Reading a nanobody's interface with an acetyltransferase

The surface this nanobody covers, on a ribosomal-protein-alanine acetyltransferase from Methanosarcinaceae, spans a helix, several strands and nearby loops. It mixes aromatic and aliphatic side chains with polar and charged ones.

Target sequence: MIRKAKFSDLKEILEIERMSFPNPWPEGIFYSFTGHPGFVVYQTEKNITGYLIIFVVNSYAHLANIAVHPHHRRQGIGSVLIRWSIEYAARRGLKAIFLEVRENSTQVQEFYRRYGFSVRGRIRNYYPDDNALVMERKVNNK

Starting nanobody: QVQLVESGGGLVQVGGSLRLSCVVSGSIGGGFLMGWYRQAPGKRREMVADIIAPIRTNYAGSVKGRFTISRDNAKKTSYLQMNNVKPEDTGVYYCRLETYLDYWGQGTQVTVSS

In silico complex, binder last:
Amino acid sequence: MIRKAKFSDLKEILEIERMSFPNPWPEGIFYSFTGHPGFVVYQTEKNITGYLIIFVVNSYAHLANIAVHPHHRRQGIGSVLIRWSIEYAARRGLKAIFLEVRENSTQVQEFYRRYGFSVRGRIRNYYPDDNALVMERKVNNK
Amino acid sequence: QVQLVESGGGLVQVGGSLRLSCVVSGSIGGGFLMGWYRQAPGKRREMVADIIAPIRTNYAGSVKGRFTISRDNAKKTSYLQMNNVKPEDTGVYYCRLETYLDYWGQGTQVTVSS
């Protein structure tokens, strides 16, 4: 189930982060988000199996990080997390959610397209070894 | 720790140009809104320009068409190109980074002389 992240979750979150991304965020960033209403985990029994970080920038929501434990993928956890992020933005009356995704990660792009995201632009060399596509989903506030 | 450092300020003649730079040091998750604000002596700090690349840019009416904000994410740098400067552009220019926290630079002085 989804709940706010707490400090005791950080070890498991960092493990997933290191397994999921070639350039993982440092621990200090996760620590600084702890307690924020947009930092949530997906918990299955005793384990953290996914998480996300979303926050408000102006009138938009920025989905800044999302990951599912590699051994728990294809169980619908990513879908639950992305739907939660859409509800987060809707509750706050925001215009849209935006995110960055690697230009070369076509499977991840298709996942977001299934949830109503579309490409709005491109940022050259956003990642050390790749460009980013900026994808946006308009938020239905009703 | 996150720090914002402005540079490129100084004296410039009316009608001239300056380019301000703001470099972000330290680690920050997902900061997208970068902006420039200015404060003239005895006045309130006002927005000059901001950018959420590539989604949008905004400008104060008084600088529209003369100033251009841009961003180089690889260098973690924001730029403010100031063209055709006027005496009312004189002030301290501050860089802002808005993310889950709000960060400001120390400011750089711009003085427009006739």

Structures and outcomes alike come from computer prediction, with no experimental check. Numbering is sequential along each chain and follows no antibody scheme. Each step modifies the current lead, initially the starting nanobody, whose binding loops are CDR1, CDR2 and CDR3.

What happens with threonine in place of Ile28 and glycine in place of Phe32 in CDR1, plus isoleucine in place of Thr99 in CDR3? Ile28 grazes target Ile29, Thr99 grazes target Phe55 and Val56, and Phe32 has no consistent partner.

Result: The variant scores below the current lead and cannot be placed reliably on the target. Trading a ring for flexible glycine may loosen CDR1, but the effects of the substitutions cannot be separated.

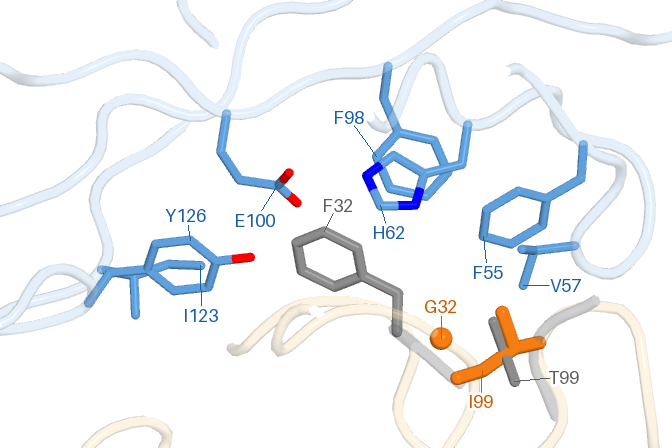
Glycine for Phe32 and isoleucine for Thr99 are overlaid on the earlier pose near target Phe55, Val57 and His62, with old side chains gray, new ones orange and target residues blue. Each close-up shows one of several predicted models, with close polar atoms joined by dashes; some don't hold up in repeat predictions, and the text doesn't count them.

How does the binder fare with leucine, arginine and aspartate in place of Ile28, Gly29 and Gly30, and tryptophan in place of Ile52? The three CDR1 residues lightly touch a patch including target Trp25, Ile29 and Phe55, while Ile52 in CDR2 rests on target Phe98.

Result: It underperforms in silico, with no dependable pose. Charges beside a nonpolar patch could be responsible, as could the bulk of tryptophan.

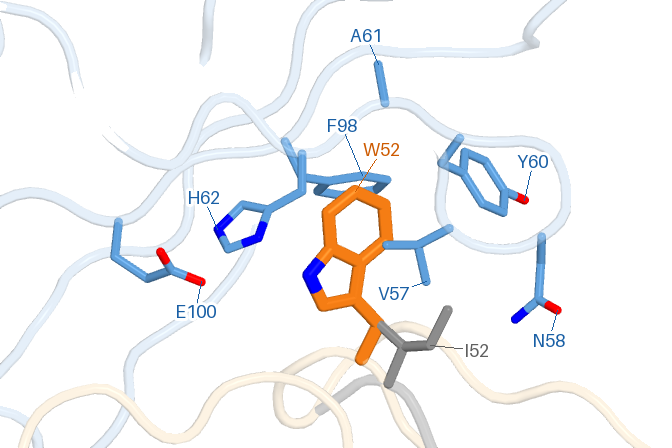
Tryptophan in place of Ile52 appears near target Tyr60, His62 and Phe98.

What about leucine in place of Ala53, a CDR2 residue that just reaches target Ile123 and Val134?

Result: This is a predicted loss. Leucine seems a natural match for those nonpolar strand residues, but the pose becomes uncertain, leaving no contacts to explain the outcome.

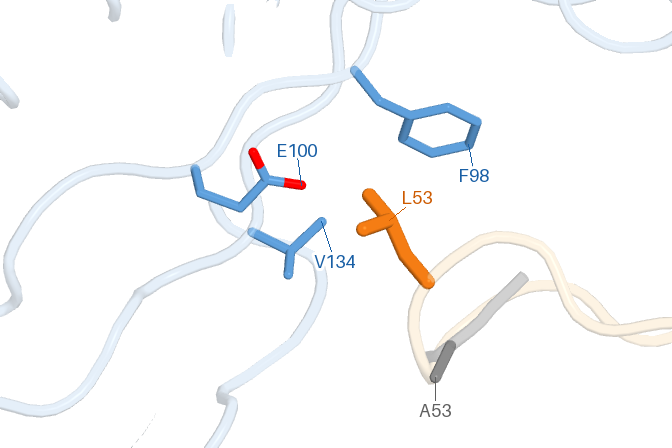
Leucine in place of Ala53 is shown with target Phe98, Glu100 and Val134.

What follows from phenylalanine in place of Tyr100? This CDR3 tyrosine lies against target Ser32, Phe33 and Phe55 and forms a hydrogen bond with the serine.

Result: The design scores below the current lead, and its placement is unreliable. Only a hydroxyl is removed, which suggests that the hydrogen bond helps position CDR3 on the helix.

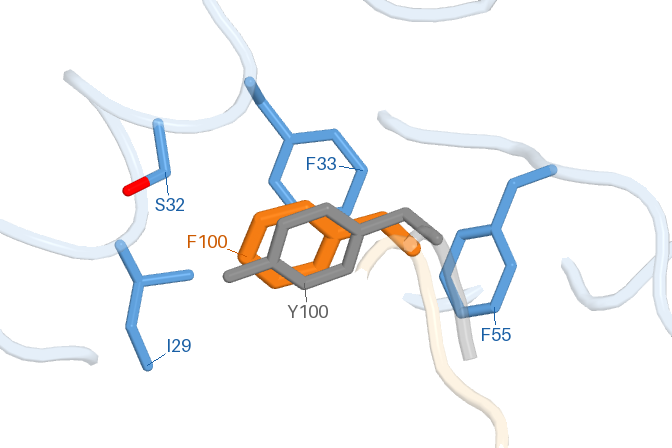
Phenylalanine in place of Tyr100 is drawn beside target Ser32, Phe33 and Phe55.

How does CDR1 respond to proline in place of Ile28, which only brushes target Ile29?

Result: A predicted loss follows, without a trustworthy pose. Proline restricts the backbone and removes its amide hydrogen, which may not suit this point in the loop.

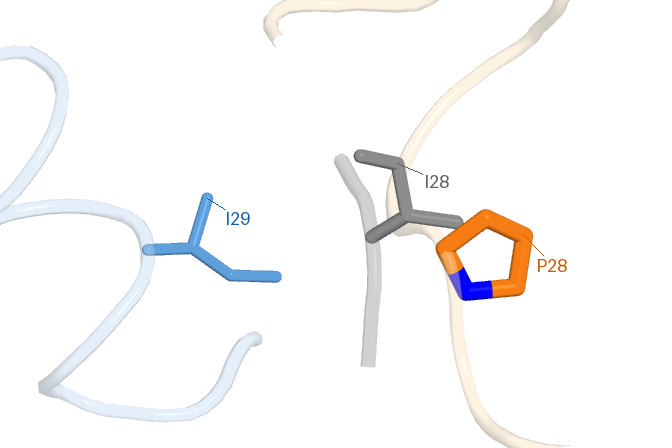
Proline in place of Ile28 appears with target Ile29.

What does methionine do in place of Ser27, a CDR1 residue resting against Ile29 on the target helix?

Result: It underperforms in silico, and no clear pose emerges. A longer, greasier side chain is apparently not enough here.

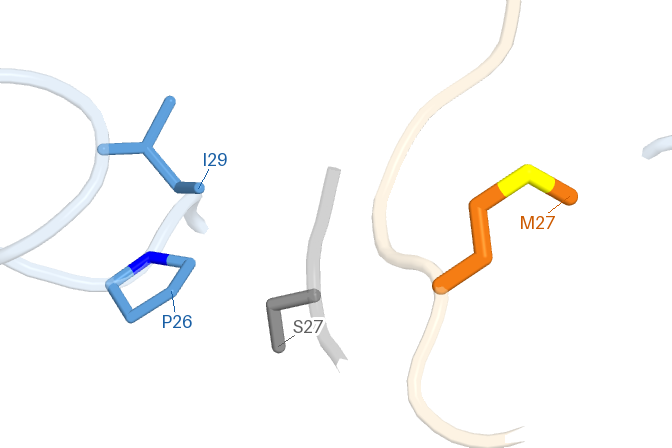
Methionine in place of Ser27 is shown near target Pro26 and Ile29.

What comes of leucine in place of Ile55, which sits in CDR2 against target Tyr60, Phe98 and Val134?

Result: The two designs score about level, so the current lead stays. Leucine keeps target Phe98 and Val134 and exchanges Tyr60 for Arg120 and Glu136, plausibly an even trade.

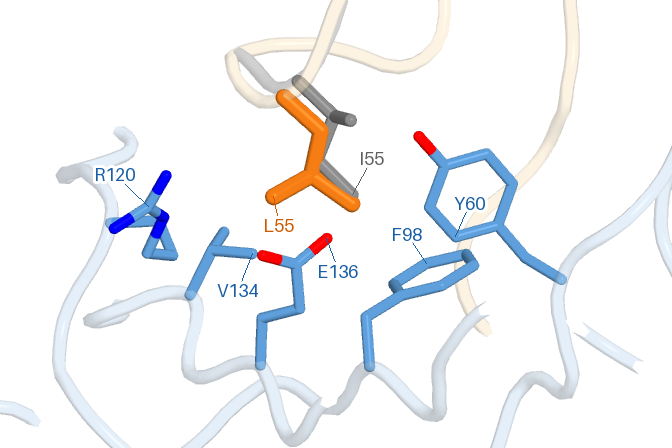
Leucine in place of Ile55 is drawn among target Tyr60, Phe98, Arg120, Val134 and Glu136.

And valine in place of the same Ile55, facing those same strands?

Result: This variant scores below the current lead and has no reliable pose. Valine is one carbon smaller, perhaps giving up packing that this version of the binder needs.

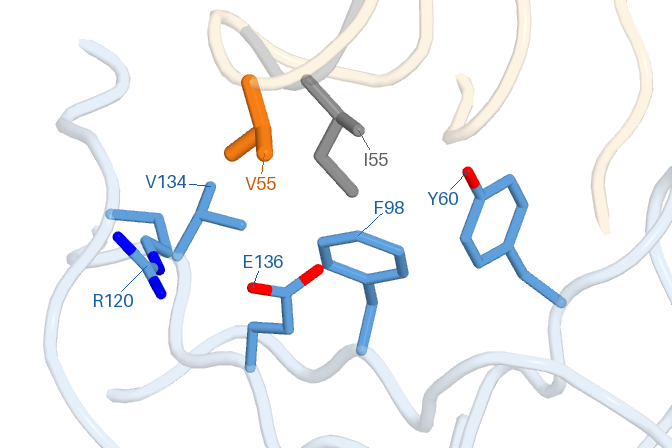
Valine in place of Ile55 appears near target Tyr60, Phe98 and Val134.

What happens with tyrosine in place of Ser27, proline in place of Gly29 and leucine in place of Ala53? Ser27 contacts target Ile29, Gly29 skims target Trp25, Ile29, Phe33 and Phe55, and Ala53 grazes target Ile123 and Val134.

Result: A large predicted gain makes this the current lead. Tyr27 forms a hydrogen bond with target Trp25 and lies against it, Pro26 and Ile29. Pro29 meets target Trp25, Ile29 and Phe33, while Leu53 only brushes target Ile123. Since Leu53 alone is a predicted loss, the new rings on this nonpolar patch are the likelier cause, although neither is tested separately.

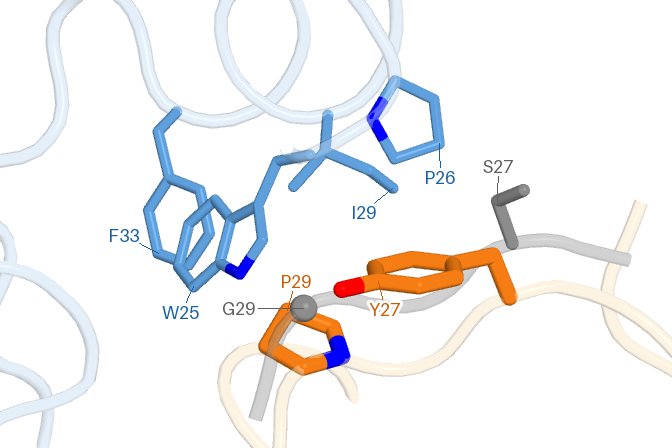
Proline for Gly29 and tyrosine for Ser27 are shown with target Trp25, Pro26, Ile29 and Phe33.

How does this lead respond to alanine in place of Gly30, with aspartate, valine and leucine in place of Pro54, Ile55 and Arg56 in CDR2? The Gly30 backbone hydrogen-bonds to target His62, and Arg56 both leans on and hydrogen-bonds to target Tyr60. Pro54 covers target Gly121, Ile123 and Val134, and Ile55 meets target Phe98 and Val134.

Result: The variant outperforms it in silico, and all four substitutions carry forward. Ala30 grazes target His62, Glu100 and Tyr126, Asp54 keeps target Ile123, Val55 adds target Arg120 and Gly121, and Leu56 rests on target Tyr60. Binder Phe32 gains target Val57, Tyr60 and His62, though Tyr27 loses target Trp25 and Pro29 loses target Phe33. Broader packing on the strands may outweigh the lost hydrogen bonds. Val55, unfavorable alone in the starting design, may suit its new neighbors or simply be offset by them.

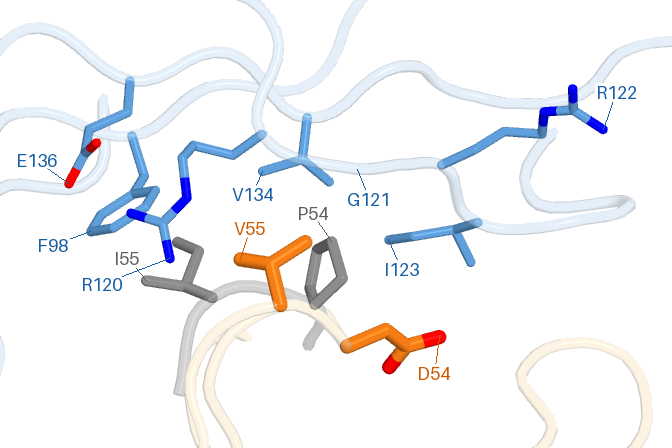
Valine for Ile55 and aspartate for Pro54 appear near target Phe98, Arg120, Ile123 and Val134.

What about histidine in place of Tyr27, glutamine in place of Asp50, and tyrosines in place of Phe32 and Glu98? Tyr27 contacts target Pro26 and Ile29, and Phe32 contacts target Val57, Tyr60, His62 and Phe98. Asp50 in CDR2 grazes target Asn58, and Glu98 in CDR3 meets target Val57.

Result: The design scores far below the current lead. His27 has no stable contact, Tyr32 keeps only target Val57 and His62, and binder Pro29 and Leu33 lose their packing. Gln50 changes little. New contacts, including Tyr98 with target Phe55, apparently cannot make up for a loosened CDR1, though no single substitution can be blamed.

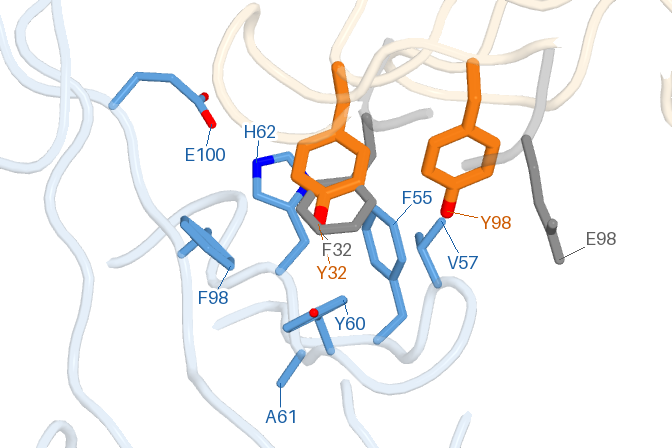
Tyrosines in place of Phe32 and Glu98 are drawn with target Phe55, Val57, His62 and Phe98.

What does phenylalanine do in place of Pro29, which nestles against target Trp25 and Ile29?

Result: It brings a predicted loss. Phe29 has the same partners, but binder Tyr27 slips off target Ile29. Proline's compact, rigid ring may hold the loop in a shape that serves its neighbor.

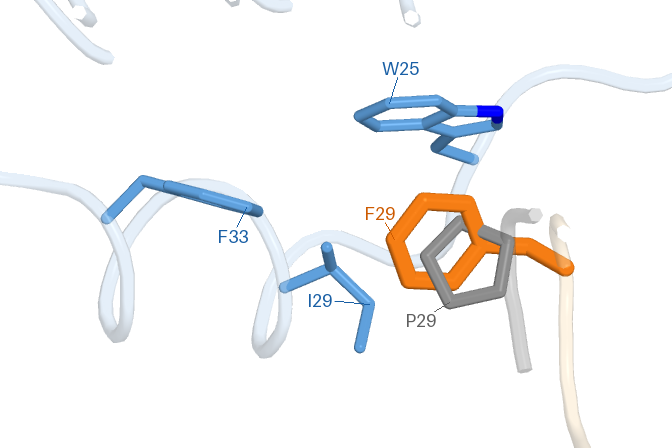
Phenylalanine in place of Pro29 is shown beside target Trp25, Ile29 and Phe33.

What follows from leucine in place of Gly31, a CDR1 residue with no lasting target contact?

Result: The variant scores above the current lead and replaces it. Leu31 has no steady partner either, while Phe32 loses target Tyr60 and Leu53 loses target Phe98. The contacts do not explain the gain; a less flexible loop is one possibility.

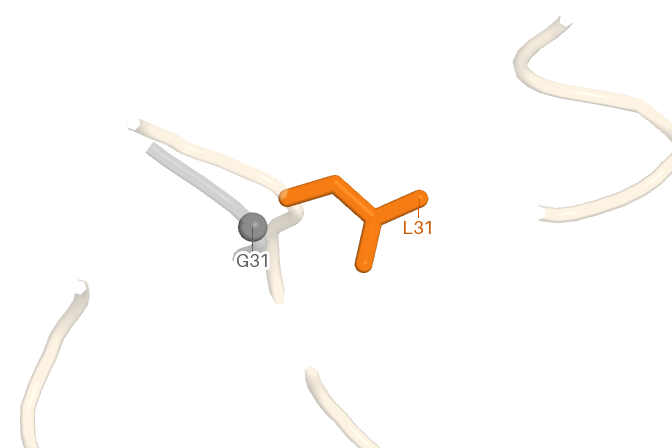
Leucine in place of Gly31 is shown with no target residue near enough to draw.

How does methionine fare in place of Asp54, which lies against target Ile123?

Result: It underperforms in silico. Met54 keeps that contact, and Leu53 regains target Phe98, so packing offers no clear reason. Aspartate may better suit the loop's turn or its exposure to water.

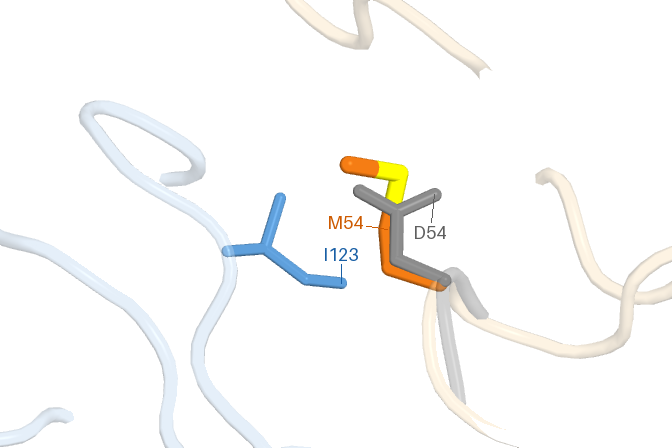
Methionine in place of Asp54 appears next to target Ile123.

What comes of leucine in place of Phe32, whose ring now meets target Val57, His62 and Phe98?

Result: The predicted loss is large. Leu32 keeps target Val57 and His62 but misses Phe98. Although Leu53 picks up that residue, Asp54 loses target Ile123 and Val55 loses target Gly121. The flat ring probably fills a space that leucine cannot, helping to seat CDR2 as well.

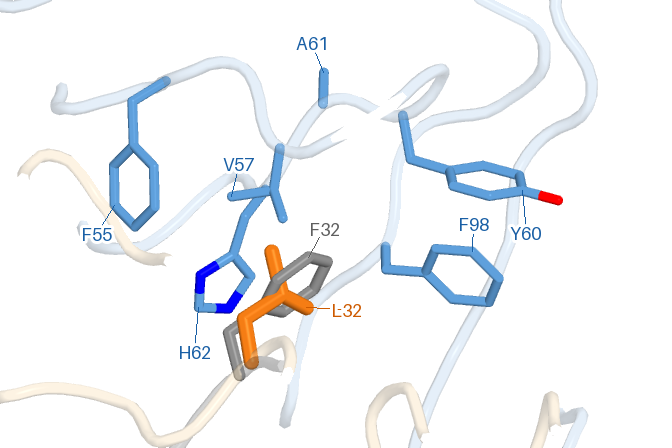
Leucine in place of Phe32 is drawn with target Val57, His62 and Phe98.

The best design overall is the lead that gains Leu31, and it scores far above the start, with a confidently predicted interface. Its substituted residues are Tyr27, Pro29, Ala30, Leu31, Leu53, Asp54, Val55 and Leu56.

Final nanobody: QVQLVESGGGLVQVGGSLRLSCVVSGYIPALFLMGWYRQAPGKRREMVADIILDVLTNYAGSVKGRFTISRDNAKKTSYLQMNNVKPEDTGVYYCRLETYLDYWGQGTQVTVSS

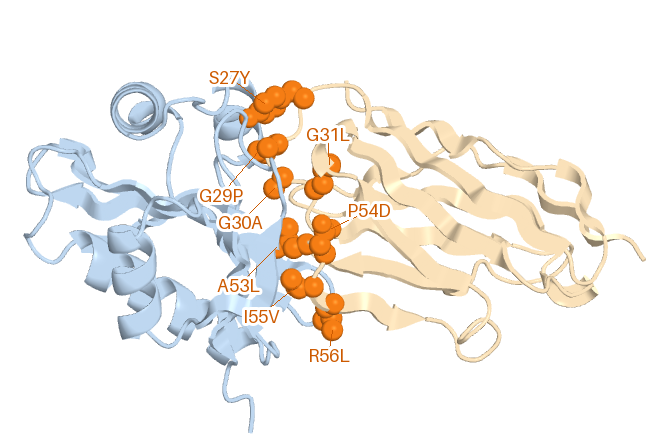
The final complex shows the target in pale blue, the binder in pale orange and the side chains that differ from the start as orange spheres.

For this target, the predictions favor a largely nonpolar face. In CDR1, they favor aromatic Tyr27 and rigid Pro29 against the patch of target Trp25, Pro26 and Ile29, and the plain ring of Phe32 against target Val57, His62 and Phe98. In CDR2, they favor aliphatic Ile52, Leu53, Val55 and Leu56 across target Tyr60, Phe98, Ile123 and Val134, with aspartate preferred to methionine at binder position 54. Binder Leu33 and Glu98 meet target Val57, and Tyr100 covers target Phe33 and Phe55. Leucine is preferred to glycine at binder position 31, even without a steady contact.

The predictions argue against leucine at binder position 32, phenylalanine at 29 and, at least in the starting design, methionine at 27, proline at 28 or removal of the Tyr100 hydroxyl. Such warnings depend on context, since Leu53 and Val55 each underperform alone yet belong to the most favored design.